# Antibody Fv variants against a molybdopterin synthase sulfur carrier subunit

The target is the molybdopterin synthase sulfur carrier subunit from Chloroflexota.

Target sequence: MASPSSFNARPPADTLADTLVDITVELFGTARIACDRHDVVLRVPSSSTLAEVTKILSEACPELVGKAIAEDTSGLMKSYTLNLNGTAFVSGLAEQRLELREGDTLLLFSSQAGG

Starting Fv, numbered sequentially along each chain: VH: EVQLVESGGGLVKPGGSLRLSCAASGFTFSDYWMHWVRQTPEKRLEWVATISDDGSEKYFPDSVKGRFTISRDNAKNSLYLQMNSLRAEDTAVYYCARDKFWGTDPGLFVMAVWGQGTTVTVSS VL: DIVMTQTPLSLSVTPGQPASISCKSSQRLRKDYSLTRLNWYLQKPGQSPQLLIYYAFFVASGVPDRFSGSGSGTDFTLKISRVEAEDVGVYYCMQSLDTTPTFGGGTKVEIK

Computed backbone of the complex, before any changes:
Amino acid sequence: MASPSSFNARPPADTLADTLVDITVELFGTARIACDRHDVVLRVPSSSTLAEVTKILSEACPELVGKAIAEDTSGLMKSYTLNLNGTAFVSGLAEQRLELREGDTLLLFSSQAGG
Amino acid sequence: EVQLVESGGGLVKPGGSLRLSCAASGFTFSDYWMHWVRQTPEKRLEWVATISDDGSEKYFPDSVKGRFTISRDNAKNSLYLQMNSLRAEDTAVYYCARDKFWGTDPGLFVMAVWGQGTTVTVSS
Amino acid sequence: DIVMTQTPLSLSVTPGQPASISCKSSQRLRKDYSLTRLNWYLQKPGQSPQLLIYYAFFVASGVPDRFSGSGSGTDFTLKISRVEAEDVGVYYCMQSLDTTPTFGGGTKVEIK
Repeated sequence: MASPSSFNARPPADTLADTLVDITVELFGTARIACDRHDVVLRVPSSSTLAEVTKILSEACPELVGKAIAEDTSGLMKSYTLNLNGTAFVSGLAEQRLELREGDTLLLFSSQAGG
Repeated sequence: EVQLVESGGGLVKPGGSLRLSCAASGFTFSDYWMHWVRQTPEKRLEWVATISDDGSEKYFPDSVKGRFTISRDNAKNSLYLQMNSLRAEDTAVYYCARDKFWGTDPGLFVMAVWGQGTTVTVSS
Repeated sequence: DIVMTQTPLSLSVTPGQPASISCKSSQRLRKDYSLTRLNWYLQKPGQSPQLLIYYAFFVASGVPDRFSGSGSGTDFTLKISRVEAEDVGVYYCMQSLDTTPTFGGGTKVEIK
């Protein structure tokens, strides 16, 4: 497993200091319907874990709890997927630290479920 | 290795003045907002002052506004608190503290790194 | 100013047992959709305060995972799942909603 620094192409002086960033969570399908919104802007620490972002999202849109977000707010329900910037699936590991940057997008959508 | 060391405390009579210093090391001082927080003999914590990273914004509670001034010298990695017209209720241990996040704003403060404190006693 | 009220004032805990500390604010500590402006500090005997939890539930670097924070609105809780001898001290909550941070009165935790 590579450390964040070995995978980080960005210069340390520009973006690697622990800071607060604005990110957008784009909501699709039943998540969008539940929140009655296409997206939610969250301000979070750049070094937030998936669990921490999920808790912030649950406070911004409580309607997701019990649907996209687990009842204890620690993670996603099994039928939901989170993708960073359309390039990386990040769901599944609550303690994974994200290297979030200003303007990053998290895509929240349900897994394909047949009736 | 991040360190903050306060100095300048002592015994002073009511109406007197003291200047506290805080020497910073182990981080880029000029990137961070800095705070002063005091702890009374009753162990209550009270925020006393905040200064922005470039020194352009300064904030104080009403209890010290007009009597205390905060300043910084980014070239010397030093933070200062000038305390004038001291009163008995200013008796406390004074801590300097660094915010957790570089580039923070009012409403987002997280006082993550604290010094060891310097004791100010205001007594006749 | 926002008043922060902590309960209990003191608490004596058998090692290995859970502990819970309450902090109530006189107004909501969240203005936007993301961050709750509530932080928790521990001051161990003879030491300066140290950050434990920020923004209600973010655990600070180096803080053991037996510490957790929760709550929203005006009611907040710090939990220690299994108290250890090194956890003794005074716990303070702090709000930072605007330009005037204020602290709770503290909760002393002892081992019995």

Every structure and outcome described here is a computational prediction, with nothing measured in the laboratory.

1. Heavy-chain p.Leu108Tyr replaces a CDR-H3 leucine that rests against target Leu20. The mutation is predicted to be beneficial, and this variant becomes the parent. Tyrosine keeps the Leu20 contact and also reaches target Arg43, probably because the larger ring can span both side chains. Nearby, heavy-chain Asp105 gains a salt bridge to Arg43, and light-chain Leu35 meets target Ile56.

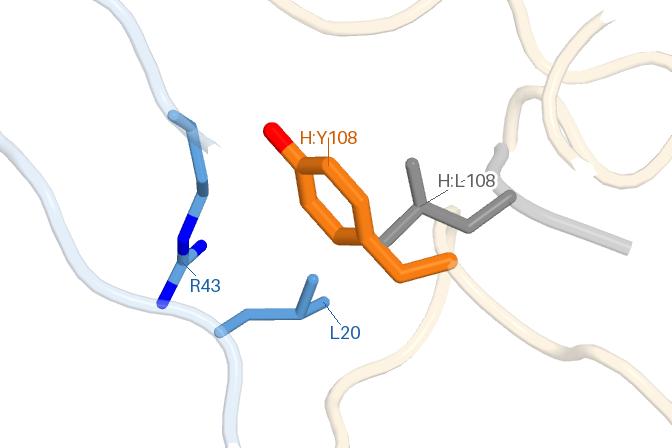
Heavy-chain p.Leu108Tyr beside target Leu20 and Arg43, with the old side chain gray, the new one orange and target residues blue. The close-ups each come from a single predicted structure, whose polar contacts are dashed; the description keeps to bonds found in a majority of the models.

2. Heavy-chain p.Phe101Leu changes the CDR-H3 ring that lies across target Asp18, Thr19, Leu20 and Pro45. The prediction is strongly deleterious, so the parent stays. The complex can no longer be modelled reliably, which suggests that leucine is too small a substitute for this broad aromatic surface.

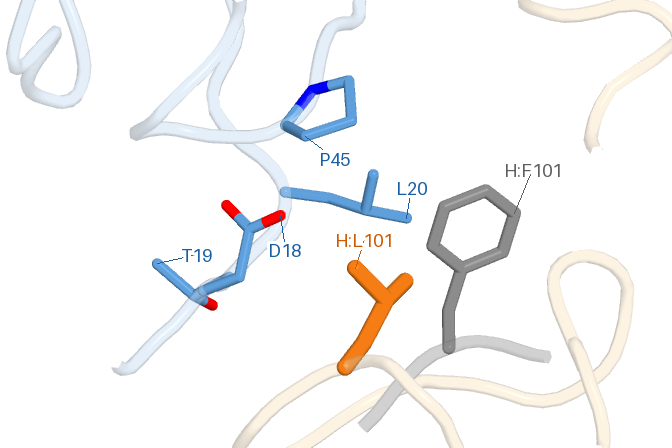
Heavy-chain p.Phe101Leu with target Asp18, Thr19, Leu20 and Pro45.

3. Light-chain p.Tyr33Phe removes the hydroxyl from a CDR-L1 residue that only grazes target Val41, Leu42 and Arg43. It is predicted to be neutral and is not kept. The Fv shifts, bringing the phenylalanine against target Arg37, Val40 and Ala60. Apparently the hydroxyl matters little, and the new contacts offer no net advantage.

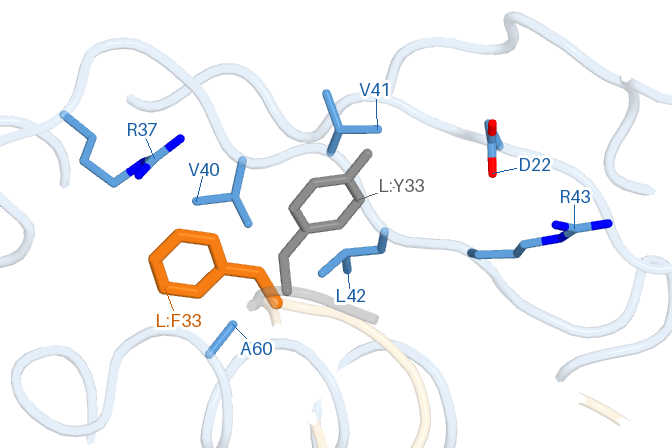
Light-chain p.Tyr33Phe among target residues including Arg37, Val40, Arg43 and Ala60.

4. Heavy-chain p.Arg98Asn alters the base of CDR-H3, where the arginine makes marginal contact with target Asp14. This variant is predicted to be strongly deleterious and is dropped. It yields no dependable binding geometry. So slight a contact hardly explains the loss, though the arginine may attract Asp14 electrostatically or support the loop's shape.

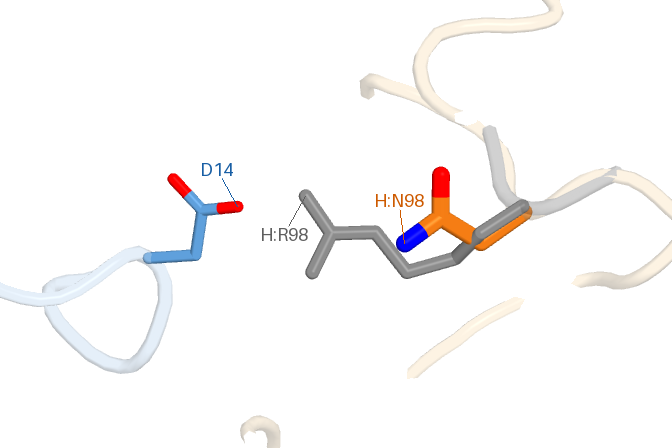
Heavy-chain p.Arg98Asn near target Asp14, with the variant superposed on the parent's pose.

5. Light-chain p.Tyr55Asn exchanges a CDR-L2 ring that leans on target Leu20 for a short amide. A strongly deleterious effect is predicted, and the tyrosine stays. The Fv's placement becomes uncertain. Leu20 is also flanked by heavy-chain Phe101 and Tyr108, so asparagine probably opens a hydrophobic cluster that both chains help to build.

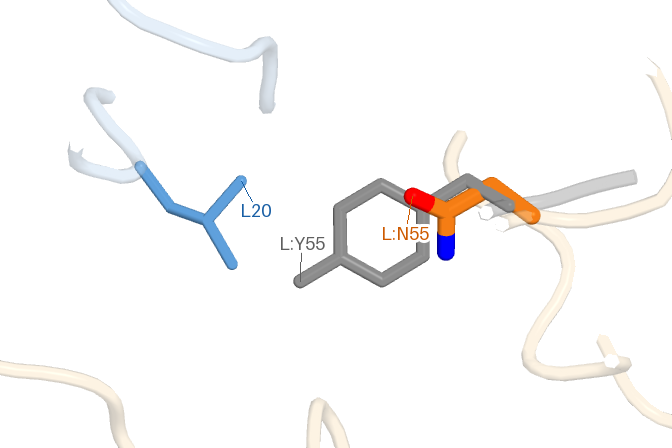
Light-chain p.Tyr55Asn beside target Leu20.

6. Heavy-chain p.Phe101Ile puts a branched aliphatic side chain where the ring covers target Asp18, Thr19, Leu20 and Pro45. It is predicted to be deleterious, leaving the parent unchanged. Isoleucine retains only Leu20, and the pose moves. Heavy-chain Arg98 and Val113 pick up target Leu16, while heavy-chain Lys100 forms a backbone hydrogen bond with target Asp18. However, the heavy-chain Asp105 salt bridge is lost, as are the links from light-chain Arg30 to target Glu59 and from light-chain Leu35 to target Ile56. Taken with the leucine result, this suggests that position 101 needs the ring's shape as well as its hydrophobicity.

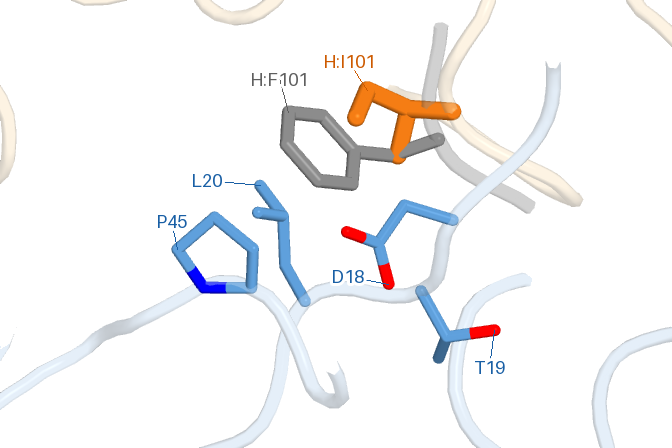
Heavy-chain p.Phe101Ile with target Asp18, Thr19, Leu20 and Pro45.

7. Light-chain p.Tyr33Lys introduces a positive charge where tyrosine skims target Val41, Leu42 and Arg43. The mutation is predicted to be strongly deleterious and is set aside. No trustworthy pose emerges, but repulsion from target Arg43, and perhaps Arg37, is a plausible cause.

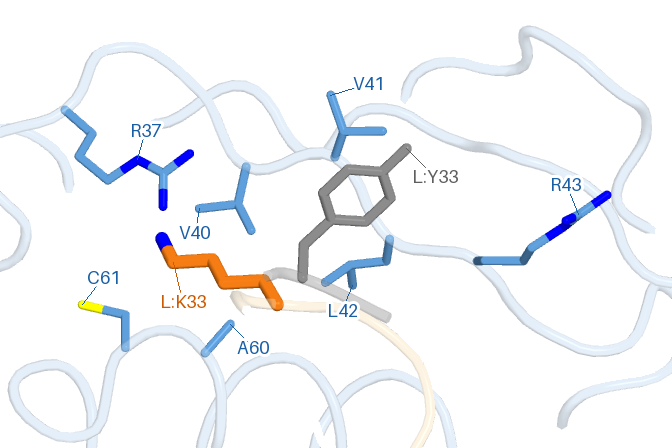
Light-chain p.Tyr33Lys superposed on the parent's pose, near target residues including Arg37, Val41, Leu42 and Arg43.

8. Light-chain p.Tyr33Pro replaces the same tyrosine, loosely apposed to target Val41, Leu42 and Arg43, with a cyclic residue. Here the prediction is beneficial, and the variant becomes the parent. Proline sits against Leu42 and Arg43, while heavy-chain Trp102 gains contact with target Asp18 and a backbone hydrogen bond to target Thr19. Compact and uncharged, proline may fit this strand more closely than an aromatic ring, and it may also stiffen CDR-L1.

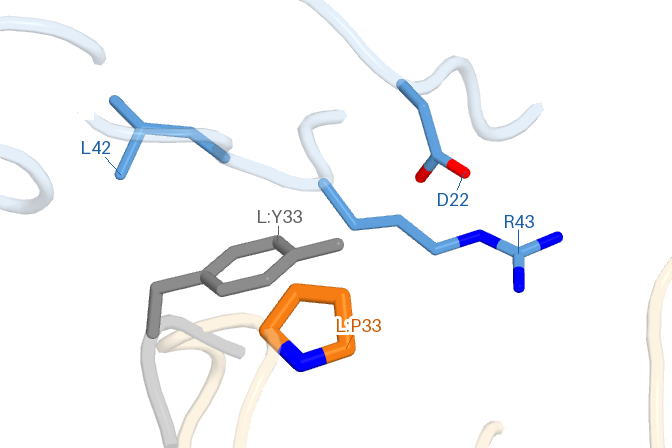
Light-chain p.Tyr33Pro with target Asp22, Leu42 and Arg43, the earlier binder superposed on the variant's pose.

9. Light-chain p.Ser34Leu enlarges a CDR-L1 serine that lightly brushes target Leu42, Ile56, Glu59 and Ala60. It is predicted to be strongly deleterious, so serine is retained. Leucine settles against Ala60, but heavy-chain Trp102 loses its packing against target Asp18. There may be too little room between the target's strand and helix to take the extra bulk without disturbing the fit.

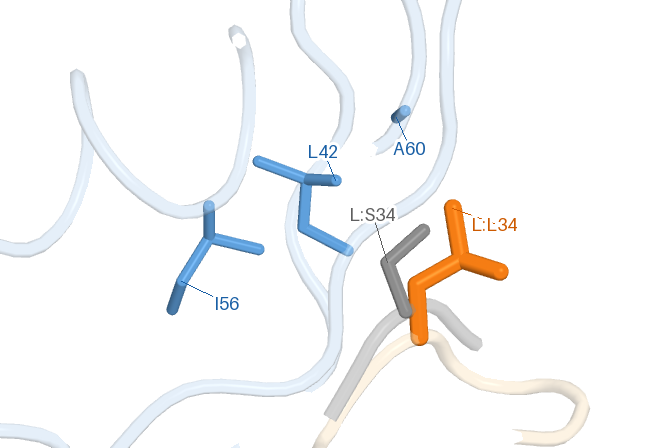
Light-chain p.Ser34Leu with target Leu42, Ile56 and Ala60.

10. Light-chain p.Leu35Val shortens the CDR-L1 side chain that spans target Arg43 and Ile56. The predicted effect is deleterious, and the parent stands. Valine makes only glancing contact with Arg43, Val44 and Ile56, probably for lack of reach, and heavy-chain Trp102 loses packing against target Ala17 and Asp18. Heavy-chain Lys100 gains a salt bridge to Asp18 and light-chain Tyr55 meets target Pro45, but these do not compensate.

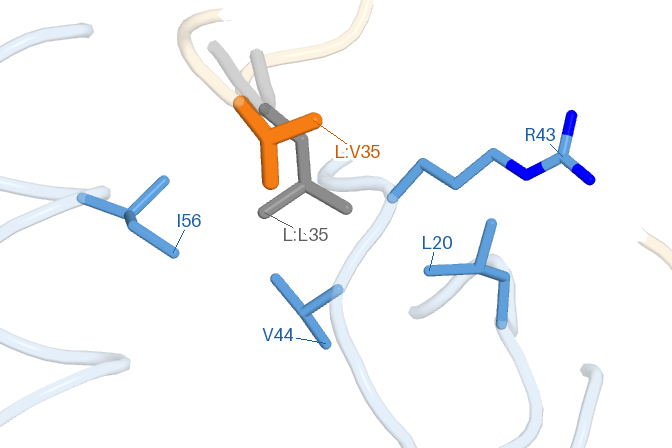
Light-chain p.Leu35Val with target Leu20, Arg43, Val44 and Ile56.

11. Light-chain p.Phe57Arg changes a CDR-L2 ring lying against Lys55 on the target's helix. This mutation is predicted to be strongly deleterious and is not carried forward. The binding mode is left unresolved. Although target Glu52 and Glu59 are close, losing the ring and placing a positive charge beside Lys55 probably outweigh any attraction to them.

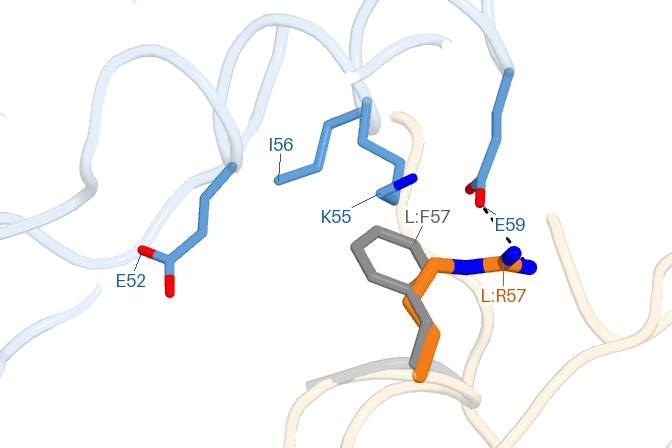
Light-chain p.Phe57Arg with target Glu52, Lys55, Ile56 and Glu59.

12. Light-chain p.Leu35Ile swaps the leucine contacting target Arg43 and Ile56 for its isomer. The prediction is strongly deleterious, and leucine stays. Isoleucine scarcely reaches either residue. Like valine, it branches next to the backbone, which may suit this site poorly, although the contacts do not explain why its penalty is larger.

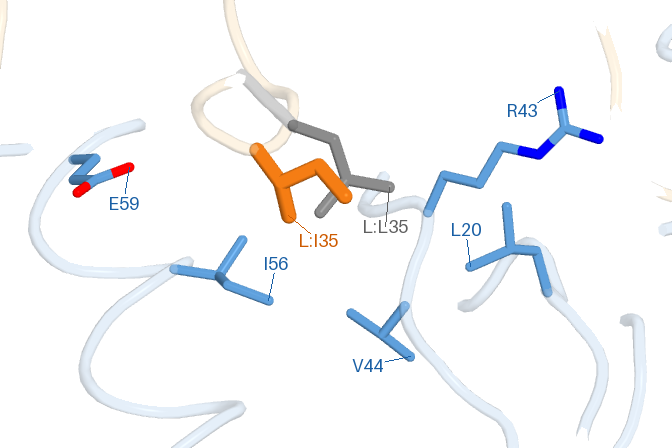
Light-chain p.Leu35Ile with target Leu20, Arg43, Val44, Ile56 and Glu59.

13. Heavy-chain p.Trp102Arg replaces a CDR-H3 tryptophan that contacts target Asn8, Arg10, Pro11, Ala17, Asp18 and Thr19, with backbone hydrogen bonds to the last two. It is predicted to be beneficial and gives the new parent. The pose shifts, and arginine keeps just the Ala17 contact and the backbone bond to Asp18. These reduced contacts do not explain the gain. A positive charge may simply suit a loop that carries Asp14 and Asp18.

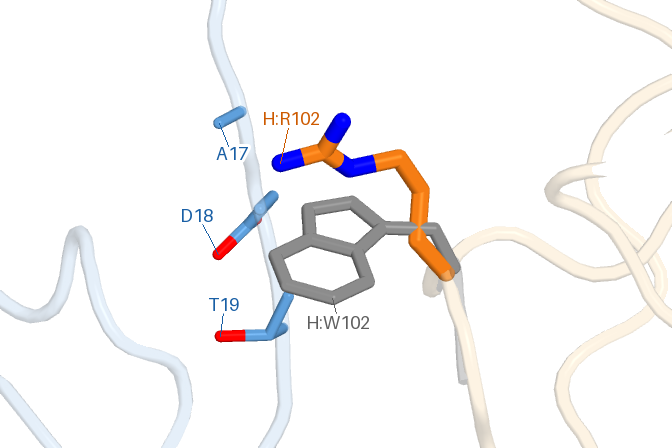
Heavy-chain p.Trp102Arg with target Ala17, Asp18 and Thr19, the earlier binder superposed on the variant's pose.

14. Light-chain p.Ser34Leu is now made in the parent carrying heavy-chain Arg102, where the serine just reaches target Leu42, Ile56 and Glu59. The variant is predicted to be deleterious and is discarded. Leucine again meets target Ala60, and light-chain Arg30 gains a salt bridge to Glu59. A penalty in both backgrounds suggests that the small, polar serine fits this loop better.

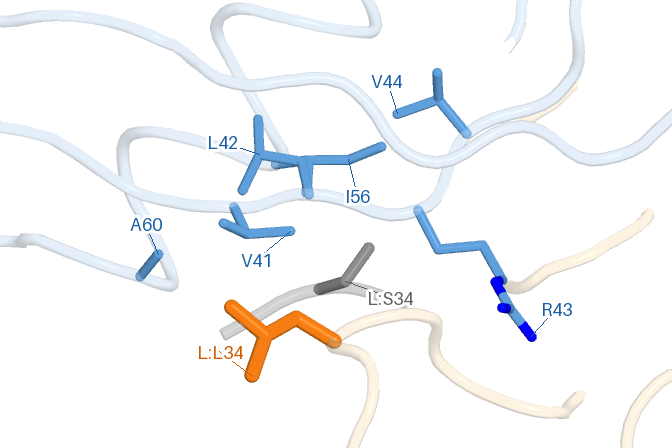
Light-chain p.Ser34Leu among target residues including Leu42, Ile56 and Ala60.

15. Light-chain p.Pro33Tyr restores the starting residue where proline now only grazes target Val41 and Leu42. Reversion is predicted to be deleterious, so proline remains. Tyrosine lies against target Arg43, and heavy-chain Arg102 adds contact with target Thr19. Since these contacts bring no net benefit, proline's advantage probably comes from its effect on loop conformation.

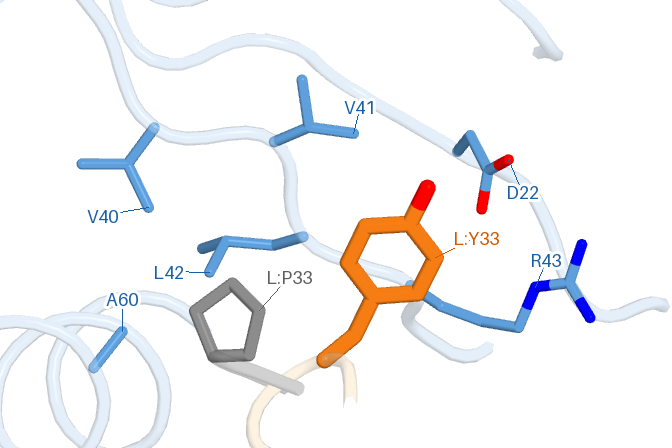
Light-chain p.Pro33Tyr among target residues including Val41, Leu42 and Arg43.

16. Heavy-chain p.Asp105Thr substitutes a neutral side chain for the CDR-H3 aspartate that forms a salt bridge with target Arg43. A strongly deleterious outcome is predicted, and the parent is kept. Threonine makes little contact with Arg43 and the Fv moves, suggesting that the charge pair helps set its orientation.

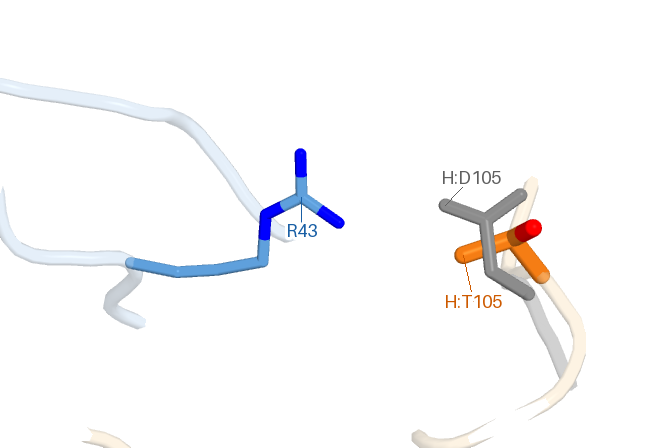
Heavy-chain p.Asp105Thr beside target Arg43.

17. Light-chain p.Leu35Arg puts a long, charged side chain where leucine touches target Arg43 and Ile56. It is predicted to be strongly deleterious and is not adopted. The Fv cannot be placed with confidence. Arginine probably both spoils the nonpolar fit against Ile56 and repels Arg43.

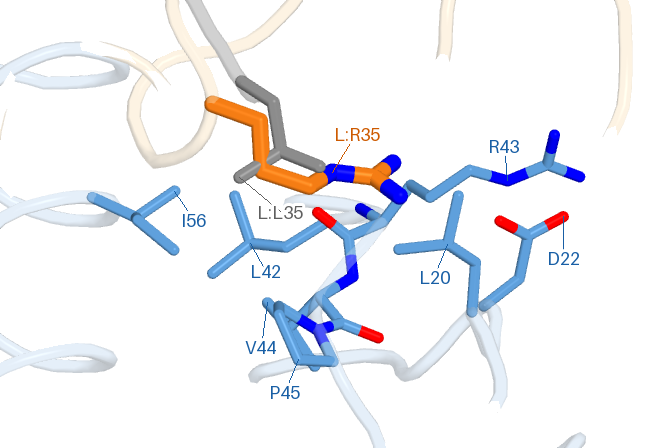
Light-chain p.Leu35Arg superposed on the parent's pose, near target residues including Leu20, Arg43 and Ile56.

The best design overall is variant 13, which combines heavy-chain p.Leu108Tyr and p.Trp102Arg with light-chain p.Tyr33Pro. Together these mutations are predicted to be strongly beneficial relative to the start, and the interface is modelled with moderate confidence.

Final Fv: VH: EVQLVESGGGLVKPGGSLRLSCAASGFTFSDYWMHWVRQTPEKRLEWVATISDDGSEKYFPDSVKGRFTISRDNAKNSLYLQMNSLRAEDTAVYYCARDKFRGTDPGYFVMAVWGQGTTVTVSS VL: DIVMTQTPLSLSVTPGQPASISCKSSQRLRKDPSLTRLNWYLQKPGQSPQLLIYYAFFVASGVPDRFSGSGSGTDFTLKISRVEAEDVGVYYCMQSLDTTPTFGGGTKVEIK

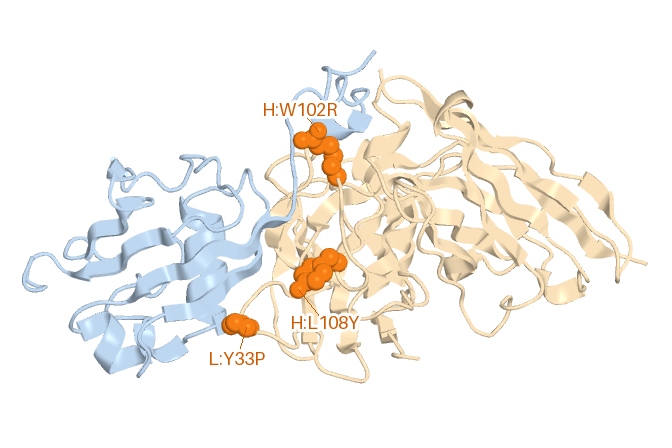
The final complex, with the target pale blue, the binder pale orange and side chains that differ from the start as orange spheres.

Against this target, the predictions favor an aromatic cluster around Leu20, built from heavy-chain Phe101 and Tyr108 and light-chain Tyr55. At target Arg43 they favor an acidic partner, heavy-chain Asp105, supported by Tyr108 and by light-chain Leu35, which also reaches target Ile56. Light-chain Phe57 and Phe58 present rings to the target's helix around Glu52 and Ile56, although only Phe57 is tested.

Toward the target's acidic loop, the predictions favor basic heavy-chain residues. In the final model Arg98 pairs with target Asp14, Lys100 (untested) pairs with target Asp18, and Arg102 holds Asp18 backbone to backbone. In light-chain CDR-L1 they favor proline at 33 and a small serine at 34. Light-chain framework residues also surround target Phe7, but no variant probes that contact.

The changes to avoid, by these predictions, are aliphatic replacements for heavy-chain Phe101, a short polar residue at light-chain 55, and loss of charge at heavy-chain 98 or 105. In the light chain they also disfavor leucine's bulk at 34, branching next to the backbone at 35, and positive charge at 33, 35 or 57, where it would face target Arg43 or Lys55.